# Reading a Minibinder Interface, One Replacement at a Time

The surface covered here is a run of exposed loops, where acidic side chains sit among broad aromatic ones, with a greasy patch to one side. It belongs to a BspA family leucine-rich repeat surface protein from Mycoplasma struthionis. The binder is a 66-residue minibinder with three helices. Both the structures and the changes in binding described here are a computational model's predictions; none has been observed in an experiment.

Target sequence: MSGMFDNAIWFNQPLNNWDVSSVINTSRMFNAALVFDQDINSWNVSNVKDMSGMFCDAWYFDESLDNWDTSNVENMRQMFSSAKFFDQNISSWDVSKVTDMTEMFNGAKYFKKILNKWNVKSLKKYDKVFEDTHLLENEKELVLSEWTTKIAQK

Starting binder sequence: MTKAERRAAGREEAREAIKAFNEKHPDYDTPEDISDQDLIIVWFVLSDPEVQGELRYILAQIRAAQ

Co-folded model of the target and the binder:
């Protein structure tokens, strides 16, 4: 399903009944899907390995994803980059296999969730992960300090 | 902020961007009284210099849907 709705700037139809249980790659699936804002929390994403850019420039997207089983995801690069309105709590996600979070929330203007509890033991790249979010600088420092500690302990 | 509050703030920001653009480019007369979804699309086009050339096309699509 990589890039399925990429640049679908007008698309905003329900997808909650889709069976994605066999999908391994959702990279750029909703890239620049500017007005997409549908409930997909019911999706079985447990086989997905690559979510890079999945909601990049998905400006309007702001739906709960807390039921997602992310335990097999390895790549979250730019996943919510410029997802301007996204501010859902995803602290429940298992990110223990993720290696790349480069720019994951860069430009997610309203994003303010504190993800310090994420187990980032496999994380290798996270440049600009919280740049241009709603997080205060001391909040960014708190999260990154705790991540750096977890990375060093591996 | 709640989701509704973020949406309301975004609509106002989009209208402010349209107003600022129309002051600078009066020949476009980009509408402010359009749907929430169309506001977001116009705001995206206005905010990205690489796609700003698509504005006349986007406005034509919005008008055709009305």
């Amino acid at each position: 399903m990589s890039g399925m709705f990429d640049n679908a700037i007008w698309f905003n139809q329900p997808l909650n009944n889709w069976d994605v249980s066999s999908v391994i790659n959702t990279s750029r699936m909703f890239n620049a899907a500017l007005v997409f804002d549908q409930d997909i929390n019911s999706w079985n994403v447990s086989n997905v390995k690559d979510m890079s850019g999945m909601f990049c420039d998905a400006w309007y997207f702001d739906e709960s994803l807390d039921n997602w089983d992310t335990s097999n995801v390895e790549n979250m690069r730019q996943m919510f980059s410029s997802a301007k309105f996204f501010d859902q709590n995803i602290s429940s996600w298992d990110v223990s296999k993720v290696t790349d979070m480069t720019e994951m929330f860069n430009g997610a203007k309203y994003f303010k969730k504190i993800l310090n509890k994420w187990n980032v033991k496999s994380l290798k790249k996270y440049d600009k992960v919280f740049e241009d979010t709603h997080l205060l600088e001391n909040e960014k420092e708190l999260v990154l300090s705790e991540w750096t500690t977890k990375i060093a302990q591996k | 902020m709640t989701k509704a509050e973020r949406r309301a703030a975004g609509r106002e920001e989009a209208r402010e961007a349209i107003k600022a653009f129309n002051e600078k480019h009066p020949d476009y007369d980009t509408p402010e009284d359009i749907s929430d979804q169309d506001l977001i699309i116009v705001w995206f086009v206005l905010s990205d210099p690489e796609v700003q050339g698509e504005l006349r096309y986007i406005l034509a699509q919005i008008r055709a849907a009305q």

Helix 1 of the binder lies near the target's acids D37, D62, E63 and D87, and near Y110. Helix 2 crosses W59, Y60, F85, L34 and V35. Helix 3 reaches W10. Each variant is compared with the parent, meaning the best design so far, and its replacements are carried forward only if it becomes the new parent.

## 1. Positions 38 and 62

The variant combines D to S at position 38, on helix 2, with I to S at position 62, on helix 3. In the parent, D38 only grazes the target's W10, while I62 rests against it. How does W10 respond to two serines?

The predicted effect is negative, and the parent stays. The model settles on no reliable pose, so new contacts cannot be read. A likely reason is that serine, small and polar, is a poor substitute for isoleucine against an aromatic ring.

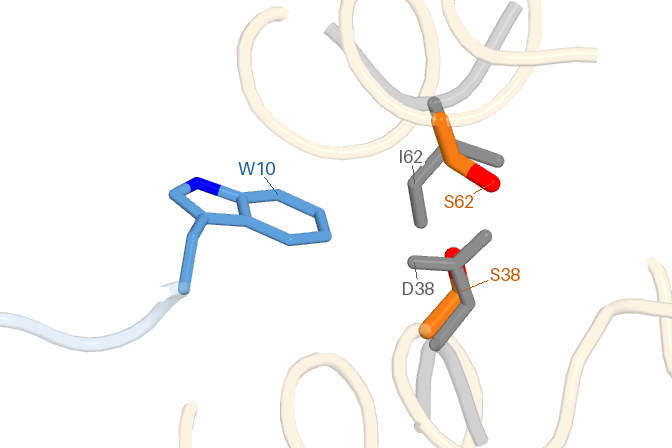
Close-up of I to S at position 62 and D to S at position 38, with the old side chain gray, the new one orange and target residue W10 blue. In every panel, a dashed line is a polar contact in that particular model; the description keeps to bonds found in a majority of the models.

## 2. Positions 6 and 41

Here R becomes E at position 6 and I becomes Q at position 41. R6, on helix 1, forms salt bridges with the target's D62 and D87, hydrogen-bonds to the backbone of F85 and lies against Y110. I41, on helix 2, nestles among I9, W10, L34 and V35. What happens when one charge flips and one greasy side chain turns polar?

The predicted effect is strongly negative, so neither replacement is kept. No dependable pose emerges. Glutamate would probably repel the acids that R6 pairs with, though the glutamine may share the blame.

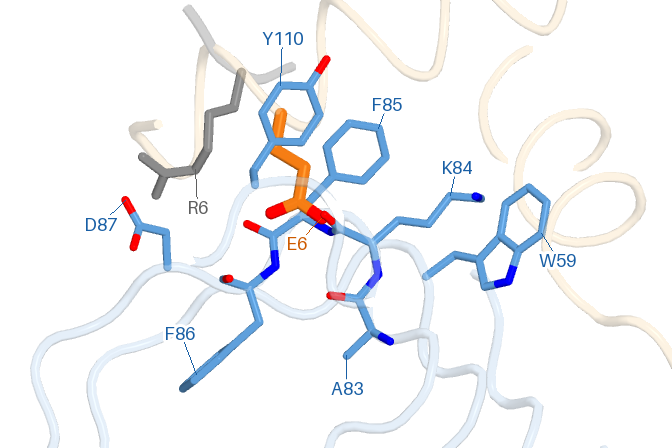
Close-up of R to E at position 6, the variant laid onto the earlier design's pose, with target residues W59, A83, K84, F85, F86, D87 and Y110.

## 3. Positions 6 and 10

Now the charge at position 6 is preserved: R to K, joined by G to R at position 10, also on helix 1. R6 has the contacts just described, and G10 merely brushes the target's F85 and Y110. Is a positive charge at position 6 enough?

The variant's predicted effect is negative, and the parent is unchanged. Its pose is unresolved. Lysine may not replace arginine's larger, multiply hydrogen-bonding group, but the bulky new side chain at position 10 could equally be at fault.

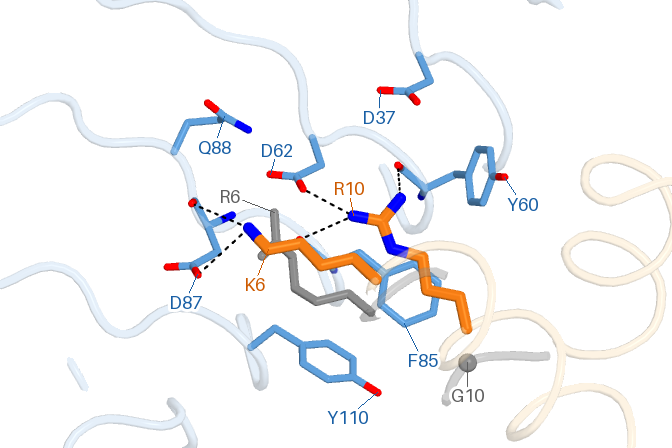
Close-up of R to K at position 6 and G to R at position 10, with target residues D37, Y60, D62, F85, D87, Q88 and Y110.

## 4. Positions 3 and 44

This variant has K to V at position 3 and F to Y at position 44. K3, near the start of helix 1, makes salt bridges with the target's D37 and E63 and hydrogen-bonds to the backbone of D62. F44, on helix 2, packs against L34 and W59. Can the pair improve on the parent?

They do not: the predicted effect is negative, and both are dropped. With no trustworthy pose, the contacts are silent. Valine has no charge to offer the two acids, which is a plausible cost.

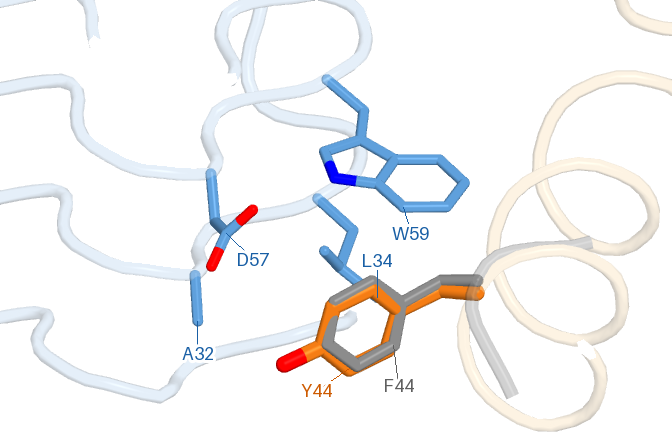
Close-up of F to Y at position 44, with target residues A32, L34, D57 and W59.

## 5. Positions 7 and 41

R becomes Y at position 7 and I becomes S at position 41. R7, on helix 1, forms a salt bridge with the target's D37 and lies on Y60; I41 fills the patch of I9, W10, L34 and V35. Would an aromatic at one site make up for a serine at the other?

The predicted effect is strongly negative, and the parent stands. The pose is again uncertain. Serine probably leaves the greasy patch poorly covered, as a small polar side chain would, but the tyrosine's share cannot be separated.

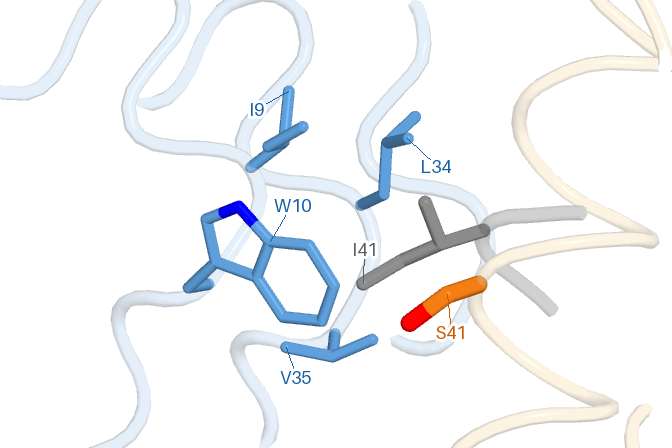
Close-up of I to S at position 41, the variant laid onto the earlier design's pose, with target residues I9, W10, L34 and V35.

## 6. Positions 7, 47 and 61

Three replacements arrive together: R to K at position 7, S to T at position 47 and Q to Y at position 61. R7 pairs with the target's D37 and covers Y60. S47, on helix 2, lightly meets W59, and Q61, on helix 3, lightly meets W10. Do these seemingly modest changes matter?

Strongly, and for the worse: the predicted effect is negative, and none is retained. Lysine keeps the positive charge, so charge alone does not account for the result. Without a firm pose, the cause stays open.

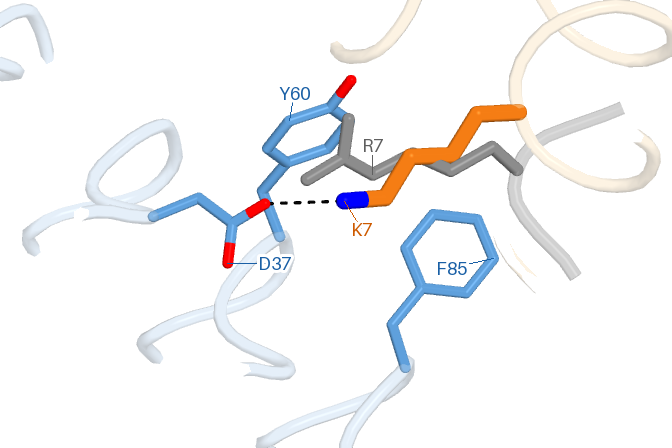
Close-up of R to K at position 7, with target residues D37, Y60 and F85.

## 7. Positions 3 and 6

K to R at position 3 keeps a positive charge, while R to N at position 6 removes one. K3 serves the target's D37, E63 and the backbone of D62; R6 serves D62, D87 and the backbone of F85. Which tendency prevails?

The predicted effect is strongly negative, leaving the parent as it was. No pose can be relied on. Neutral asparagine cannot form R6's salt bridges, which may be the main loss.

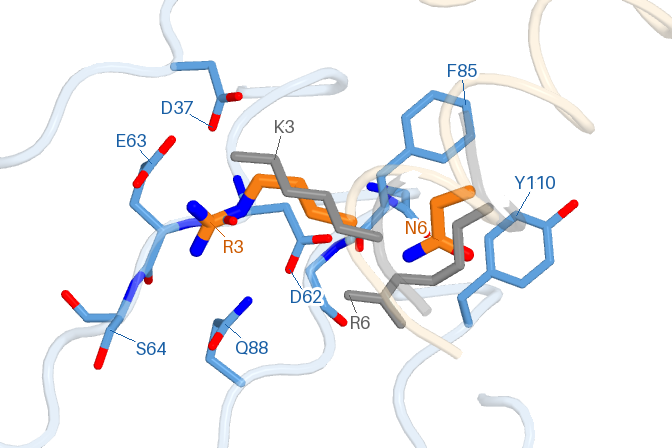
Close-up of K to R at position 3 and R to N at position 6, the variant laid onto the earlier design's pose, with target residues D37, D62, E63, S64, K84, F85, F86, Q88 and Y110.

## 8. Positions 9 and 44

A to D at position 9, on helix 1, is paired with F to Y at position 44. A9 hardly reaches the target's Y110, and F44 packs against L34 and W59. Does the added polarity help or hurt?

The predicted effect is positive, so D9 and Y44 enter the new parent. D9 now hydrogen-bonds to Y110 and packs against it, while Y44 keeps its old contacts and adds D57. The extra polar contact at Y110 is a likely contributor. Since Y44 is tolerated here, K3V looks the likelier culprit in variant 4.

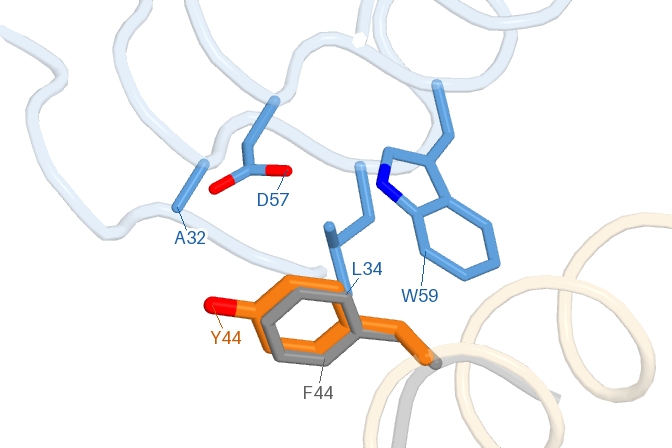
Close-up of F to Y at position 44, with target residues A32, L34, D57 and W59.

## 9. Positions 3 and 41

K to R returns at position 3, this time with I to V at position 41. K3 holds the target's D37, E63 and the backbone of D62; I41 touches I9, W10, L34 and V35. Does trimming the greasy side chain cost anything?

The predicted effect is positive, and R3 and V41 are carried forward. R3 keeps both salt bridges and the hydrogen bond to the backbone of D62. V41 retains W10 and L34 but gives up I9 and V35, while I62 regains prominence against W10. Valine is smaller yet still hydrophobic, which probably suits this patch better than the earlier polar replacements.

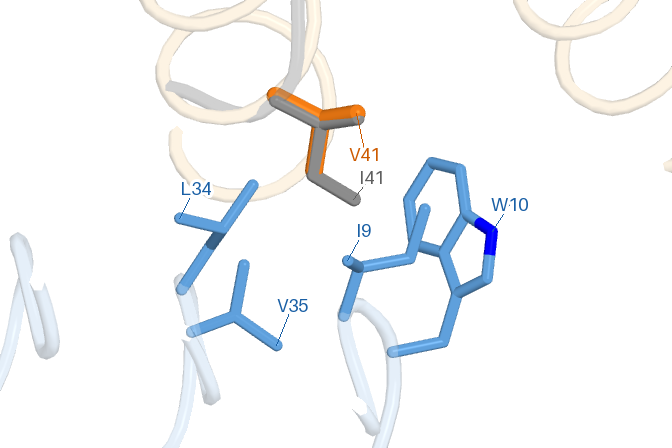
Close-up of I to V at position 41, with target residues I9, W10, L34 and V35.

## 10. Positions 6, 13 and 61

The next variant joins R to N at position 6, E to W at position 13 and Q to S at position 61. R6 pairs with the target's D62 and D87, E13 on helix 1 forms a salt bridge with K109, and Q61 hydrogen-bonds to W10. What does the interface do without these side chains?

The predicted effect is strongly negative, and the parent remains. The pose is unresolved. Two charged side chains have become neutral opposite charged partners, a probable cost, though no single replacement can be singled out.

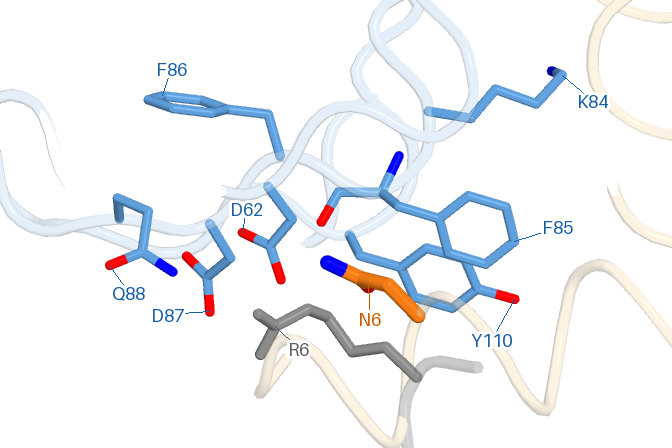
Close-up of R to N at position 6, the variant laid onto the earlier design's pose, with target residues D62, K84, F85, F86, D87, Q88 and Y110.

## 11. Positions 37, 43 and 44

Helix 2 takes three replacements: Q to N at position 37, W to V at position 43 and Y to L at position 44. Q37 rests on the target's V35, W43 on W59 and F85, and Y44 on L34 and W59. Can smaller or non-aromatic side chains cover the same ground?

The predicted effect is strongly negative, so all three are discarded. No clear pose is available. Losing two aromatic side chains probably leaves W59 less well covered.

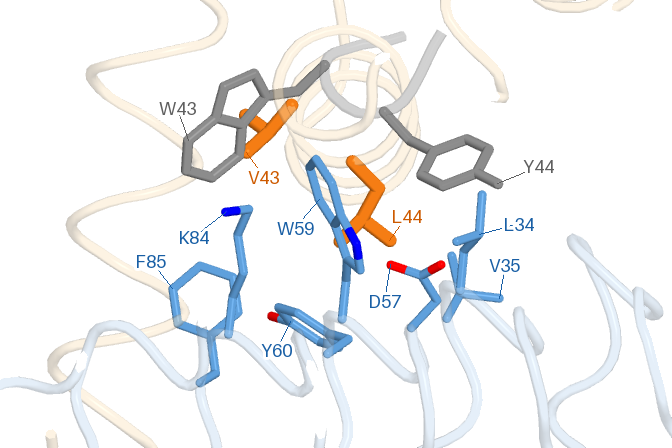
Close-up of Y to L at position 44 and W to V at position 43, the variant laid onto the earlier design's pose, with target residues L34, V35, D57, W59, Y60, K84 and F85.

## 12. Positions 30, 36 and 51

T to I at position 30, in a loop, and V to L at position 51, on helix 3, both lie at sites without steady target contact. D to L at position 36, on helix 2, changes a residue that skims the target's Y60. Does a third greasy side chain matter there?

The predicted effect is positive, and I30, L36 and L51 join the parent. L36 now packs against Y60, as does Q37, while I40 lets go of V35. Leucine's hydrophobic contact with the aromatic ring is a reasonable explanation; the other two replacements still touch nothing steadily, but their influence is not excluded.

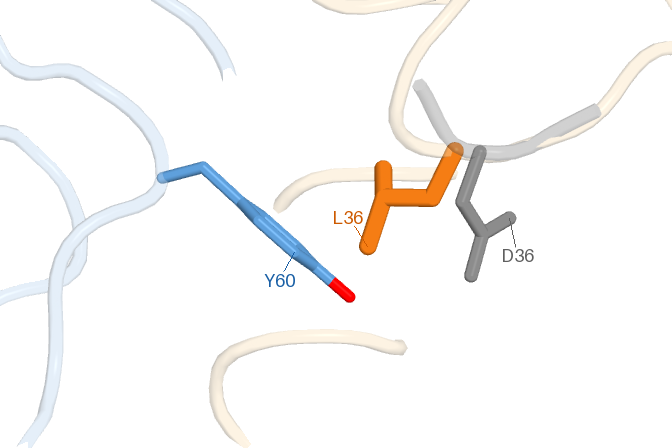
Close-up of D to L at position 36, with target residue Y60.

## 13. Positions 37 and 61

Two larger aromatics come in: Q to W at position 37 and Q to F at position 61. Q37 lies on the target's V35 and Y60, and Q61 hydrogen-bonds to W10. Is more ring surface an advantage?

The predicted effect is strongly negative, and the parent keeps both glutamines. W37 holds V35 and finds N12 but loses Y60. F61 packs against W10 without the hydrogen bond, which phenylalanine's side chain cannot make. R7 gains a hydrogen bond to Y60, evidently not enough to compensate.

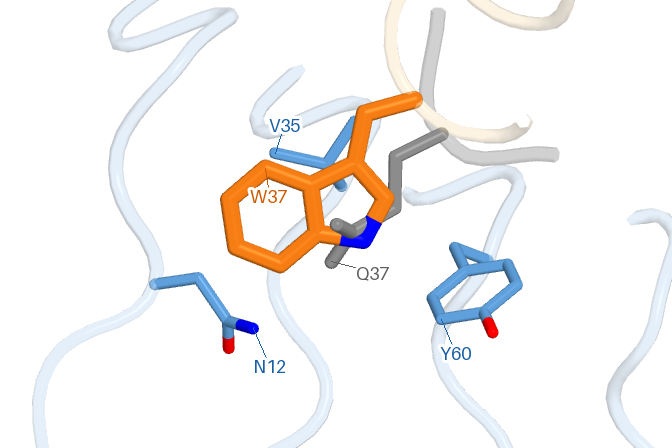
Close-up of Q to W at position 37, with target residues N12, V35 and Y60.

## 14. Positions 7 and 9

R to N at position 7 meets D to L at position 9. R7 forms a salt bridge with the target's D37 and covers Y60; D9 hydrogen-bonds to Y110 and packs on it. How do the neighbors adjust?

The predicted effect is negative, and neither replacement survives. N7 hydrogen-bonds to Y60, and L9 packs on F85 and Y110. Meanwhile R6 turns to D37 and Y60, giving up D62 and the backbone of F85, and R3 loses its hydrogen bond to the backbone of D62. That disturbed polar network may outweigh the new contacts.

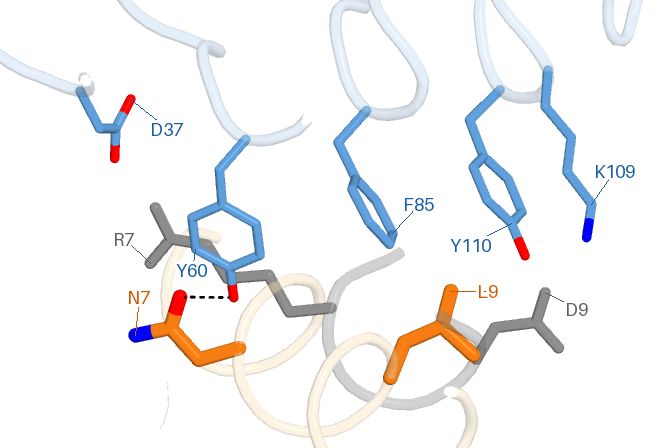
Close-up of R to N at position 7 and D to L at position 9, with target residues D37, Y60, F85, K109 and Y110.

## 15. Positions 9 and 43

D to F at position 9 comes with W to V at position 43. D9 hydrogen-bonds to the target's Y110, and W43 spans W59 and K84. Can greasy contact alone serve at both places?

The predicted effect is strongly negative; the parent is retained. F9 still packs on Y110 but lacks the hydrogen bond, and V43 reaches only W59. G10's backbone hydrogen bond to Y110 and Q61's hydrogen bond to W10 also vanish. Valine's smaller surface is a likely part of the loss.

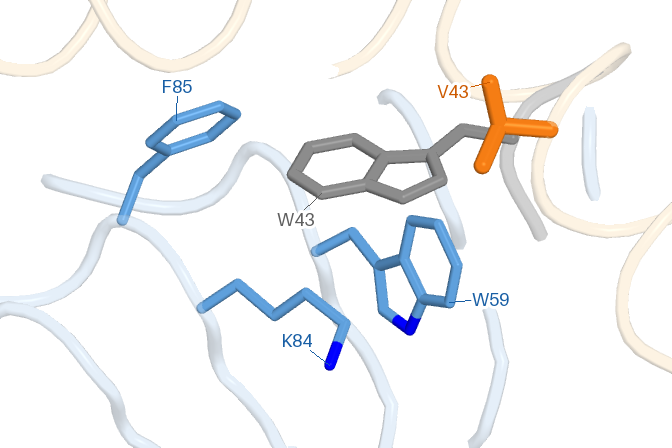
Close-up of W to V at position 43, with target residues W59, K84 and F85.

## 16. Positions 7 and 9

Both sites now take neutral, polar side chains: R to Q at position 7 and D to N at position 9. R7 pairs with the target's D37 and lies on Y60, and D9 hydrogen-bonds to Y110. What is the price of removing both charges?

The predicted effect is close to nil, and the parent is kept. Q7 and N9 only skim Y60 and Y110, R3 loses its salt bridge with E63, and G10 loses its backbone hydrogen bond to Y110. The contacts alone do not explain why so many losses cost so little.

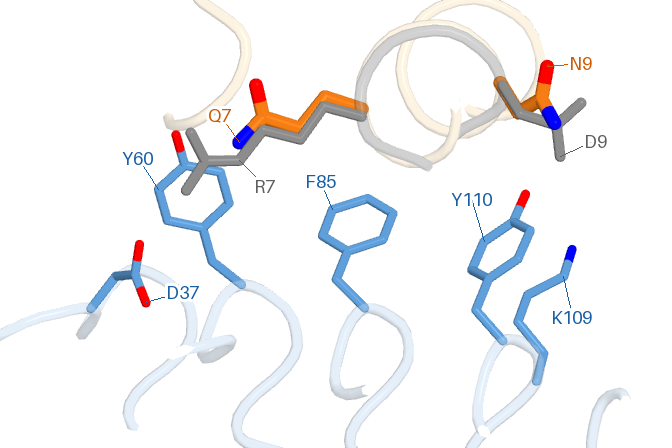
Close-up of R to Q at position 7 and D to N at position 9, with target residues D37, Y60, F85, K109 and Y110.

## The best design

The best design is the parent set by variant 12. It carries R3, D9, I30, L36, V41, Y44 and L51, and its predicted effect relative to the starting design is strongly positive.

Best binder sequence: MTRAERRADGREEAREAIKAFNEKHPDYDIPEDISLQDLIVVWYVLSDPELQGELRYILAQIRAAQ

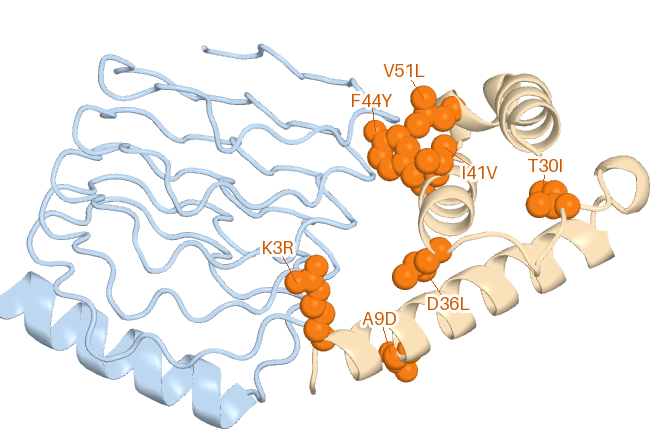
The whole final complex, with the target pale blue, the binder pale orange and the side chains that differ from the start shown as orange spheres.

## What this target wants from a binder

The predictions favor a positively charged helix 1 facing the target's acids. Arginine suits position 3, near D37 and E63, and position 6, near D62 and D87. Every variant that replaces R6, whether with E, K or N, scores worse, though always with company. Position 7 is less clear: Y, K and N appear in losing combinations, yet Q comes through with almost no predicted change. At position 9, aspartate can hydrogen-bond to Y110; asparagine seems tolerable, while L and F appear only in losing variants.

On helix 2, the predictions favor hydrophobic side chains at positions 36 and 41, aromatic ones at 43 and 44, and glutamine at 37. Valine works at 41, where Q and S fare badly in combination. W43 deserves particular care, since both variants that shrink it to valine are strongly negative.

On helix 3, isoleucine at 62 and glutamine at 61 appear to suit W10. Avoid placing negative charge at position 6, polar side chains in the greasy patch, or extra aromatics at 37 and 61 merely for size. Because the replacements come in groups, these remain leanings to be tested one at a time.